# Side-chain requirements of a minibinder against RsfS

The target is the ribosomal silencing factor RsfS from Amygdalobacter, whose family keeps the two ribosomal subunits from joining. The site is a largely hydrophobic face of β-strands, bordered by loops and several acidic residues.

Target sequence: MTAADLAKLIQQTLSDYKAMDVDLLDLQNKSSLCDYFVIASANSEQQAQGLSNLLEEELAKQGIFARTKEGLDSRRWILLDFDTVIVHIFHKEERSFYNLDKLWQTRPSQVHAE

Starting minibinder (83 residues): LPEKIQQAKNLIRNFLKQPGAAGKKRLWQSLVVMIFLILPDLSKKEIEEIVVKIIREVSKELGVSEKEEKEVIEKAKKYIKQQ

Structure prediction before any mutation:
């Protein structure tokens, strides 16, 4: 499975589980940290934890496991590291960078053929 | 511009509210990437200066000890350098 396929799978899975504002960010020309971020918002700490658990369970069925998980103490910013894709689940109140979504959207120079 | 600096500050505040944030490697790395994306027109040195200033402001807001603030600043410089 390519990094792009994994990122799209994660994005779809989180959307299917009713996460809000599930954004996919291509980092391949911007950072060596990973190929993609997938960023989602949750309505509550309980939903954030539930989304994290459900995503891990779904990917485990395909033999895909997180290398590390961070932020589970507060559940207001949860990180799941799938190597080429890093998932960020924010409580909606902690998604204080609303305008960042515009910076992570496709720019004119990054518009791909659809 | 000042709106983007406020966005970076809000993200750093969220990060510092995490218990044990200084020891969370992947959150650090991700935080730094996000800050560079927020402030794409600034140099690495300018980003470092802004991040250090923000950490001091947020540490005062959150009651972070001087010792912990120093450790966070050193970590921030390390991860910014690695970006």
């Amino acid at each position: 499975m390519t990094a792009a396929d994994l990122a799209k799978l994660i994005q779809q899975t989180l959307s299917d589980y009713k996460a809000m504002d599930v954004d996919l960010l291509d980092l391949q020309n911007k950072s060596s940290l990973c190929d993609y971020f997938v960023i989602a918002s949750a309505n509550s700490e309980q939903q954030a934890q539930g989304l994290s658990n459900l995503l891990e369970e779904e990917l485990a069925k395909q033999g895909i496991f997180a290398r590390t998980k961070e932020g589970l103490d507060s559940r207001r910013w949860i990180l799941l590291d799938f190597d080429t894709v890093i998932v960020h689940i924010f409580h909606k109140e902690e998604r204080s960078f609303y305008n960042l979504d515009k910076l992570w959207q496709t720019r004119p120079s990054q518009v791909h053929a659809e | 511009l000042p709106e983007k600096i406020q966005q970076a500050k809000n993200l750093i505040r969220n990060f510092l509210k995490q218990p044990g944030a200084a020891g969370k490697k992947r959150l650090w790395q991700s935080l730094v990437v996000m800050i560079f994306l927020i402030l794409p027109d600034l140099s690495k040195k300018e980003i470092e200066e802004i991040v250090v200033k923000i950490i001091r402001e947020v540490s005062k807001e959150l009651g972070v000890s001087e010792k912990e603030e120093k450790e966070v600043i050193e970590k921030a410089k390390k991860y910014i350098k690695q970006q």

All structures and effects described here come from prediction and may not reflect real binding. Mutations are in the binder, and each mutant is compared with the reference, the best design so far.

## 1. p.Lys24Asp

In our computational screen, p.Lys24Asp is predicted to weaken binding. Lys24, in a binder loop, forms a salt bridge with target Asp73. Aspartate loses it and lies against target Glu70, while binder residues 26 and 27 lose their backbone hydrogen bonds to that glutamate. Repulsion between the carboxylates is a likely cause.

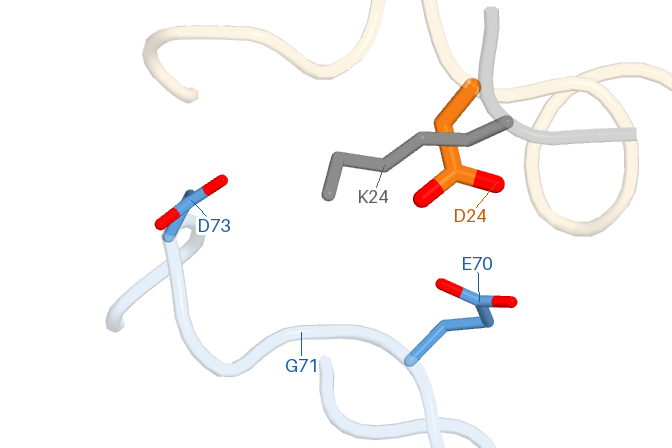
Close-up of p.Lys24Asp with target Glu70, Gly71 and Asp73, showing the old side chain in gray, the new in orange and target residues in blue. Only one of the repeated predictions is pictured each time, with dashes for its possible hydrogen bonds; the text goes by what most predictions agree on, which may be fewer bonds.

## 2. p.Lys24Gln

The modeled complex suggests that p.Lys24Gln leaves binding about the same. Glutamine also gives up the salt bridge, but rests on target Glu70 and hydrogen-bonds to the backbone of target Gly71. A flexible, neutral donor can apparently stand in for the charge.

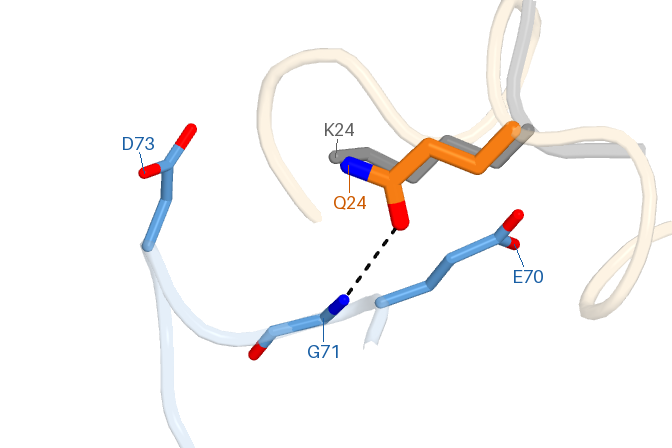
Position 24 in p.Lys24Gln, with target Glu70, Gly71 and Asp73.

## 3. p.Leu37Met

p.Leu37Met is predicted to be neutral for binding. Leu37, in binder helix 2, only grazes the target, whereas methionine reaches target Leu25 and Leu27. Binder Lys24 meanwhile loses its salt bridge, which may offset the added packing.

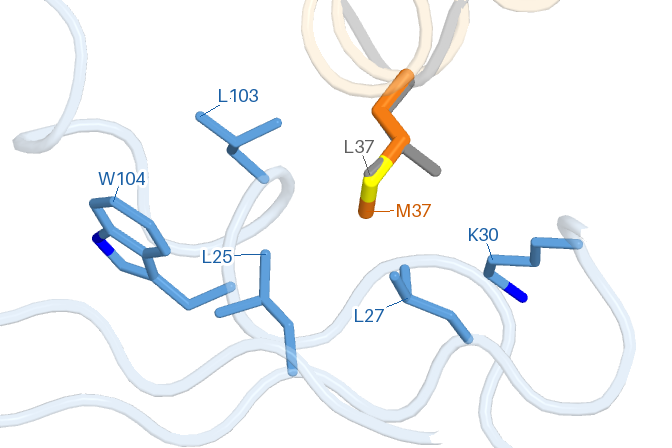
p.Leu37Met beside target Leu25, Leu27, Lys30, Leu103 and Trp104.

## 4. p.Gln18Asn

For this binder, p.Gln18Asn is expected to be binding-neutral. The shorter amide keeps this loop position's hydrogen bond to target Ser74, so either length appears to serve.

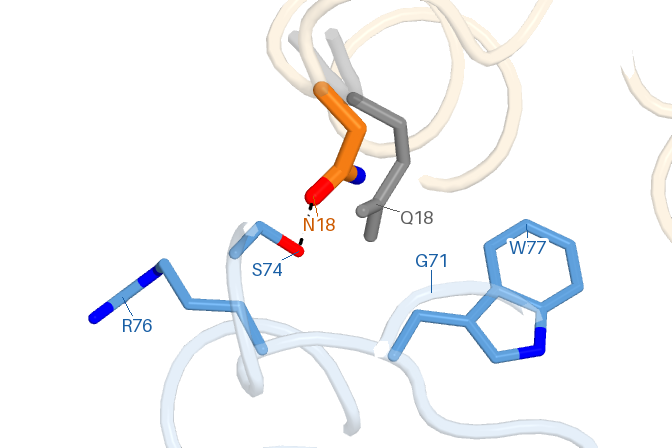
p.Gln18Asn with target Gly71, Ser74, Arg76 and Trp77.

## 5. p.Pro19Gly

The screen predicts essentially unchanged binding for p.Pro19Gly. The binder's loop proline lies against target Asp73, and glycine makes no lasting contact. That packing therefore seems to contribute little by itself.

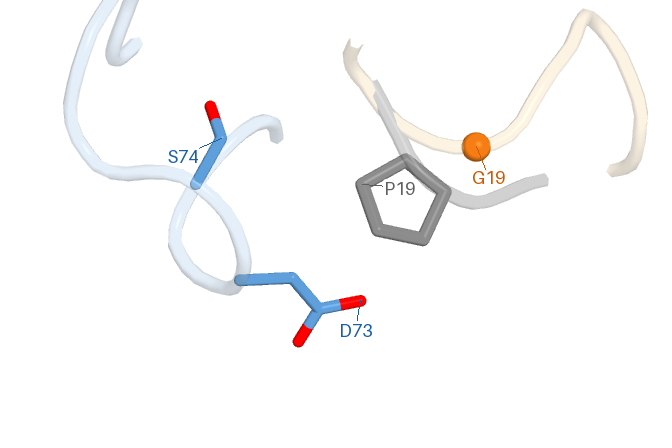
p.Pro19Gly near target Asp73 and Ser74.

## 6. p.Leu31Arg

The modeled complex suggests that p.Leu31Arg loosens binding. Arginine, like leucine, touches target Trp77 from helix 2, but binder Phe15 loses that ring, Gln18 loses target Ser74, and Met34 loses target Trp104. A long, charged side chain probably disrupts the hydrophobic cluster.

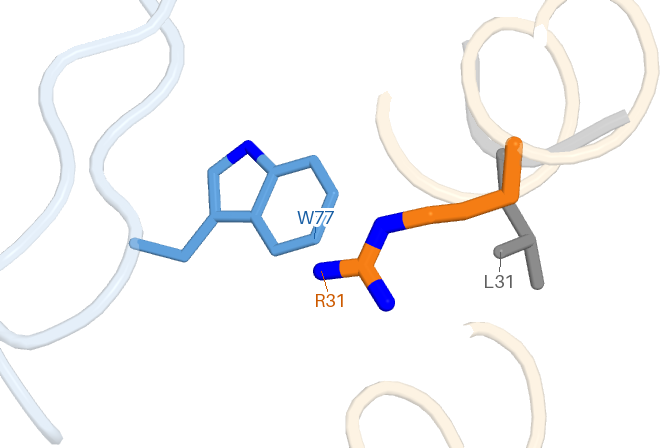
p.Leu31Arg against target Trp77.

## 7. p.Arg26Asn

p.Arg26Asn is computed to be favorable for binding. Arg26, in helix 2, forms a salt bridge with target Asp81 but sits close to the likewise positive target Arg67. Asparagine gives up both, keeps the packing on target Glu70 and Leu79, and adds a side-chain hydrogen bond to Glu70 alongside the backbone one. Binder Ser30 also gains a hydrogen bond to target His88.

The new bonds and the relief of repulsion plausibly outweigh the lost salt bridge. This mutant becomes the reference.

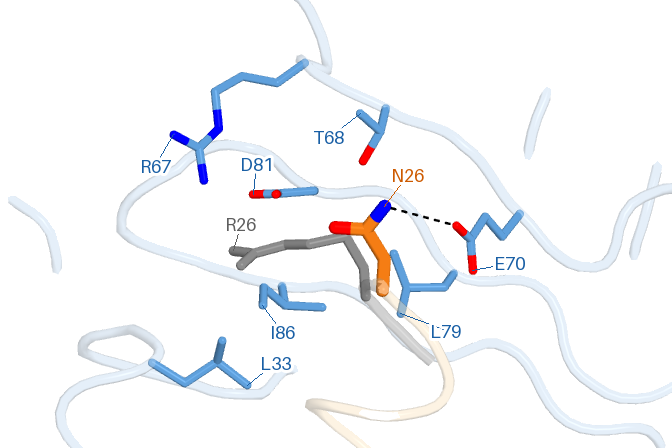
p.Arg26Asn among target Leu33, Arg67, Thr68, Glu70, Leu79, Asp81 and Ile86.

## 8. p.Lys24His

For this binder, p.Lys24His is predicted to hinder binding greatly. Histidine trades the salt bridge with target Asp73 for a hydrogen bond to target Glu70, and binder Asn26 and Leu27 lose their backbone bonds to Glu70. Since glutamine was tolerated earlier, the short, rigid ring may matter more than the missing charge.

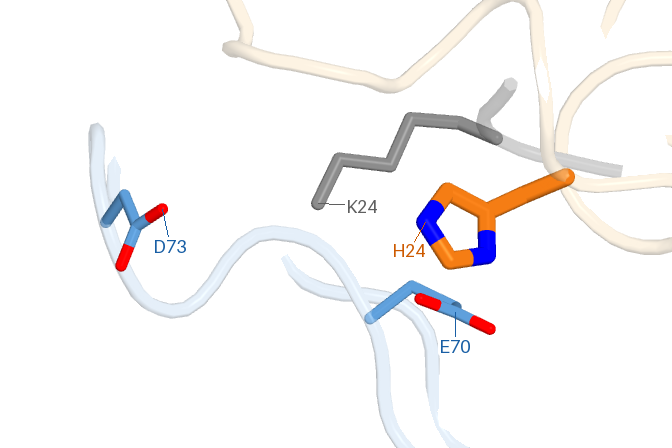
p.Lys24His with target Glu70 and Asp73.

## 9. p.Pro19Gln

In the screen, p.Pro19Gln is predicted to weaken binding sharply. Glutamine finds no steady partner in place of target Asp73, and binder Asn26 loses both hydrogen bonds to target Glu70, bonding to target Thr68 instead. Glycine shed the Asp73 contact harmlessly, albeit in an earlier reference, so a shift in how the binder sits is the likelier explanation.

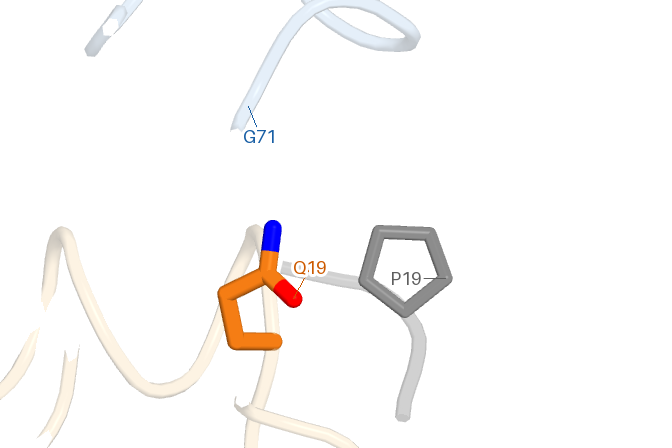
p.Pro19Gln near target Gly71, with the old binder laid onto the new pose.

## 10. p.Gln7Arg

The model suggests that p.Gln7Arg loosens binding. Gln7, in helix 1, only brushes target Phe97 and Asn99. Arginine settles against Asn99, while binder Asn14 loses contact with target Trp77. These small changes do not clearly explain the result.

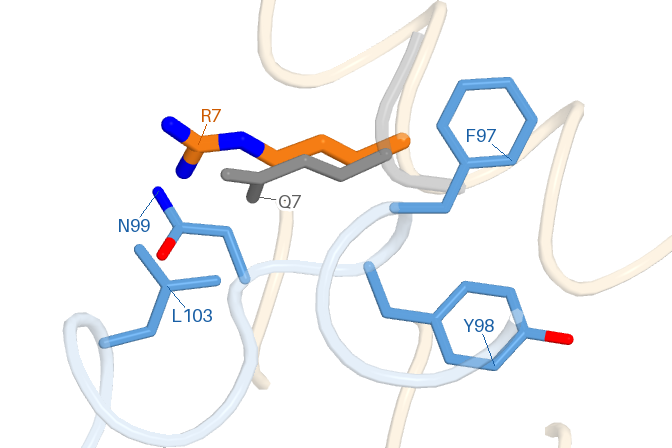
p.Gln7Arg with target Phe97, Tyr98, Asn99 and Leu103.

## 11. p.Ser30Ile

p.Ser30Ile is predicted to be strongly unfavorable for binding. In helix 2, the serine's hydrogen bond to target His88 gives way to packing on target Leu33, Leu79 and Ile86. Helix 1 also changes partners, with binder Leu11 leaving target Phe90 and Phe97 for Tyr98. Despite the hydrophobic surroundings, the position seems to need a small polar residue.

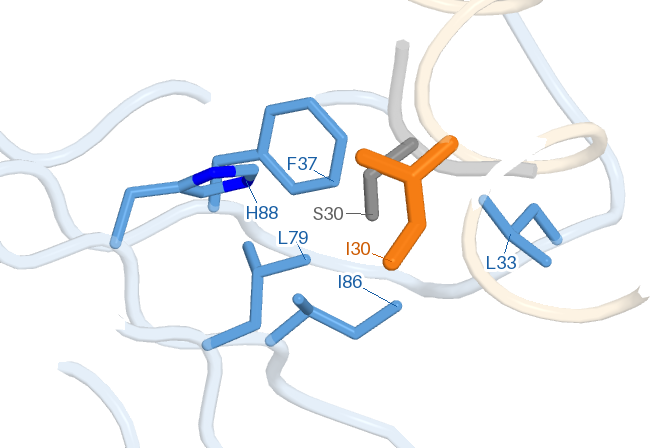
p.Ser30Ile among target Leu33, Phe37, Leu79, Ile86 and His88.

## 12. p.Leu27Ala

For this binder, p.Leu27Ala is expected to hinder binding severely. Binder Leu27, in helix 2, lies across target Glu70, Trp77 and Leu79, and its backbone bonds to Glu70. Alanine retains only a faint contact with Leu79, and helix 1 loses contacts too. The leucine appears to anchor the binder on the strands.

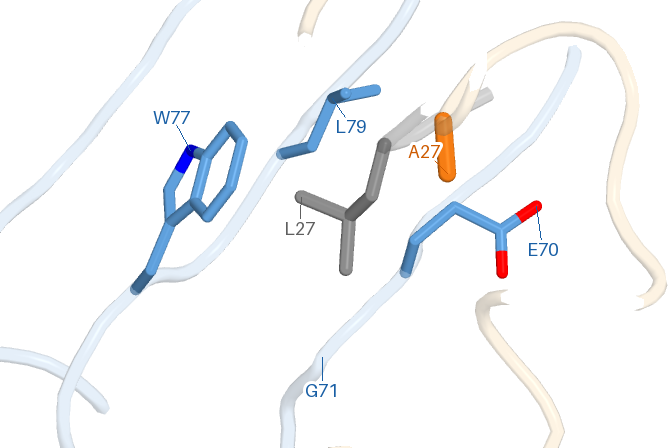
p.Leu27Ala with target Glu70, Gly71, Trp77 and Leu79.

## 13. p.Pro19Asn

The screen predicts much weaker binding for p.Pro19Asn. Like glutamine, asparagine holds no target contact, and binder Asn26 turns its side chain from target Glu70 toward Thr68 and Asp81. Both amides may reshape the loop in a way that glycine does not, although the contacts cannot establish this.

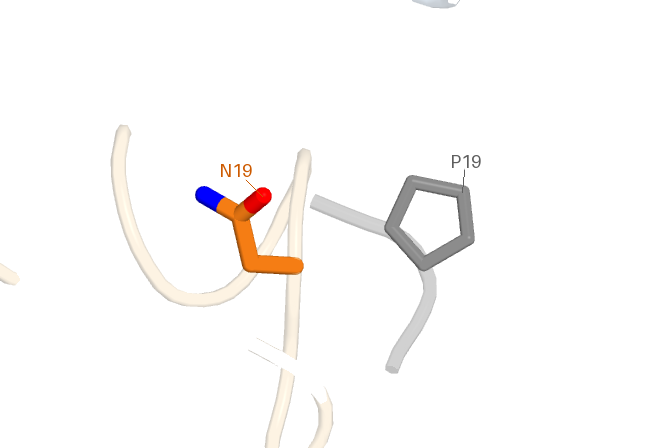
p.Pro19Asn with the old binder laid onto the new pose and no target residue close enough to draw.

## 14. p.Asn14Ser

The modeled complex suggests that p.Asn14Ser tightens binding. Asn14, in helix 1, rests on target Trp77 and Glu94, whereas serine hydrogen-bonds to both the backbone and side chain of Glu94. Binder Lys17 gains a salt bridge to the same glutamate. The compact hydroxyl probably allows a closer polar fit, and the mutation is carried into the reference.

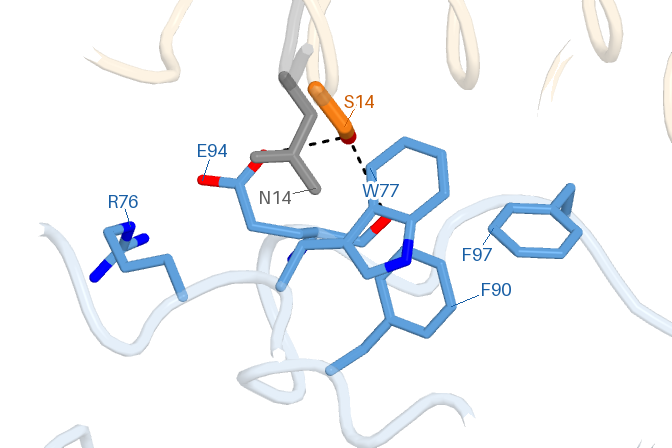
p.Asn14Ser with target Arg76, Trp77, Phe90, Glu94 and Phe97.

## 15. p.Lys24His with Ser14 present

p.Lys24His is computed to be unfavorable for binding in this background. Histidine again exchanges the bridge to target Asp73 for a bond to target Glu70. Binder Pro19 comes away from Asp73, and binder Ser30 from target Phe37. The penalty is smaller than before, but again suggests that the ring fits poorly.

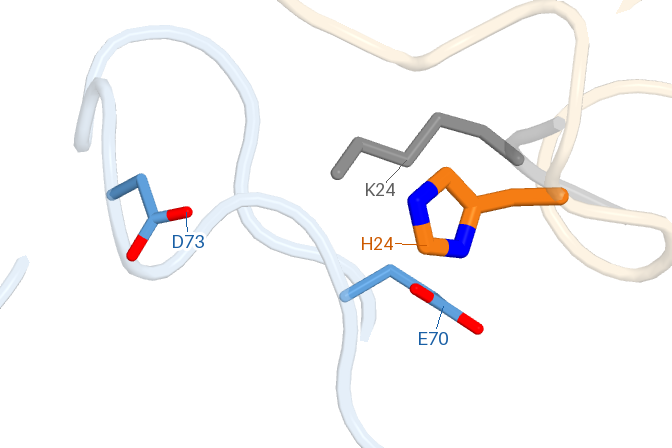
p.Lys24His in the Ser14 background, with target Glu70 and Asp73.

## 16. p.Leu11Thr + p.Trp28Leu

For this binder, p.Leu11Thr + p.Trp28Leu is predicted to help binding. In helix 1, Leu11 touches target Trp77, Phe90 and Phe97, while threonine keeps only Trp77. Position 28, in helix 2, has no stable target contact with either side chain. Binder Gln7 gains a hydrogen bond to the backbone of target Ser96, and Lys17 and Pro19 gain packing on target Glu94 and Ser74, respectively.

Smaller side chains may let the helices settle differently, but neither mutation is tested alone, so neither can take the credit. Both are kept.

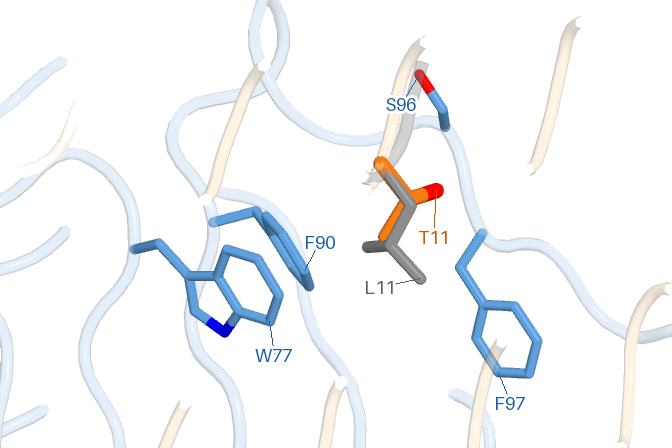
The p.Leu11Thr mutation with target Trp77, Phe90, Ser96 and Phe97.

## What RsfS asks of a binder

The best design carries p.Leu11Thr + p.Asn14Ser + p.Arg26Asn + p.Trp28Leu. Its interface is modeled with confidence, and its predicted binding is far better than that of the starting design.

Final sequence: LPEKIQQAKNTIRSFLKQPGAAGKKNLLQSLVVMIFLILPDLSKKEIEEIVVKIIREVSKELGVSEKEEKEVIEKAKKYIKQQ

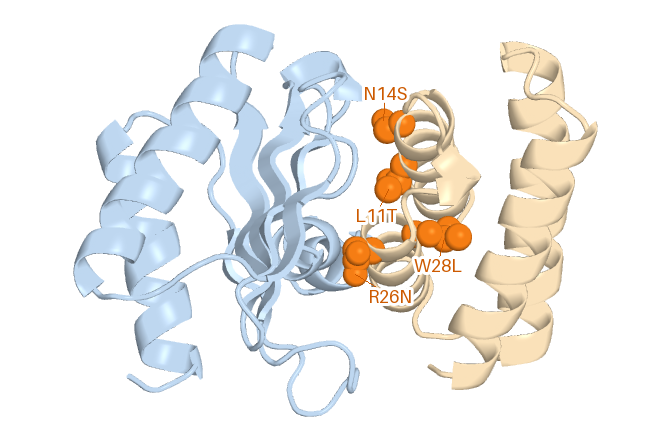
The final complex, with the target in pale blue, the binder in pale orange and side chains that differ from the start as orange spheres.

The predictions favor a hydrophobic center around target Trp77, covered by binder Phe15, Leu27, Leu31 and Met34, with Thr11 alongside. Binder Val33 and Leu37 extend the packing toward target Leu27 and its neighbors. Of these positions, the mutants support keeping leucine at 27 and 31, while 37 also accepts methionine.

Around this center, the predictions favor small polar side chains that form hydrogen bonds: binder Ser14 to target Glu94, Asn26 to Glu70, and Ser30 to His88. In the binder loop, they favor either amide at 18, proline at 19 and lysine at 24, with glycine at 19 and glutamine at 24 tolerated in the starting design.

The changes to avoid, on the same evidence, are aspartate or histidine at binder position 24, an amide at 19, arginine at 7, 26 or 31, alanine at 27 and isoleucine at 30. Several of these disturb the hydrogen bonds to target Glu70, which appear especially worth preserving.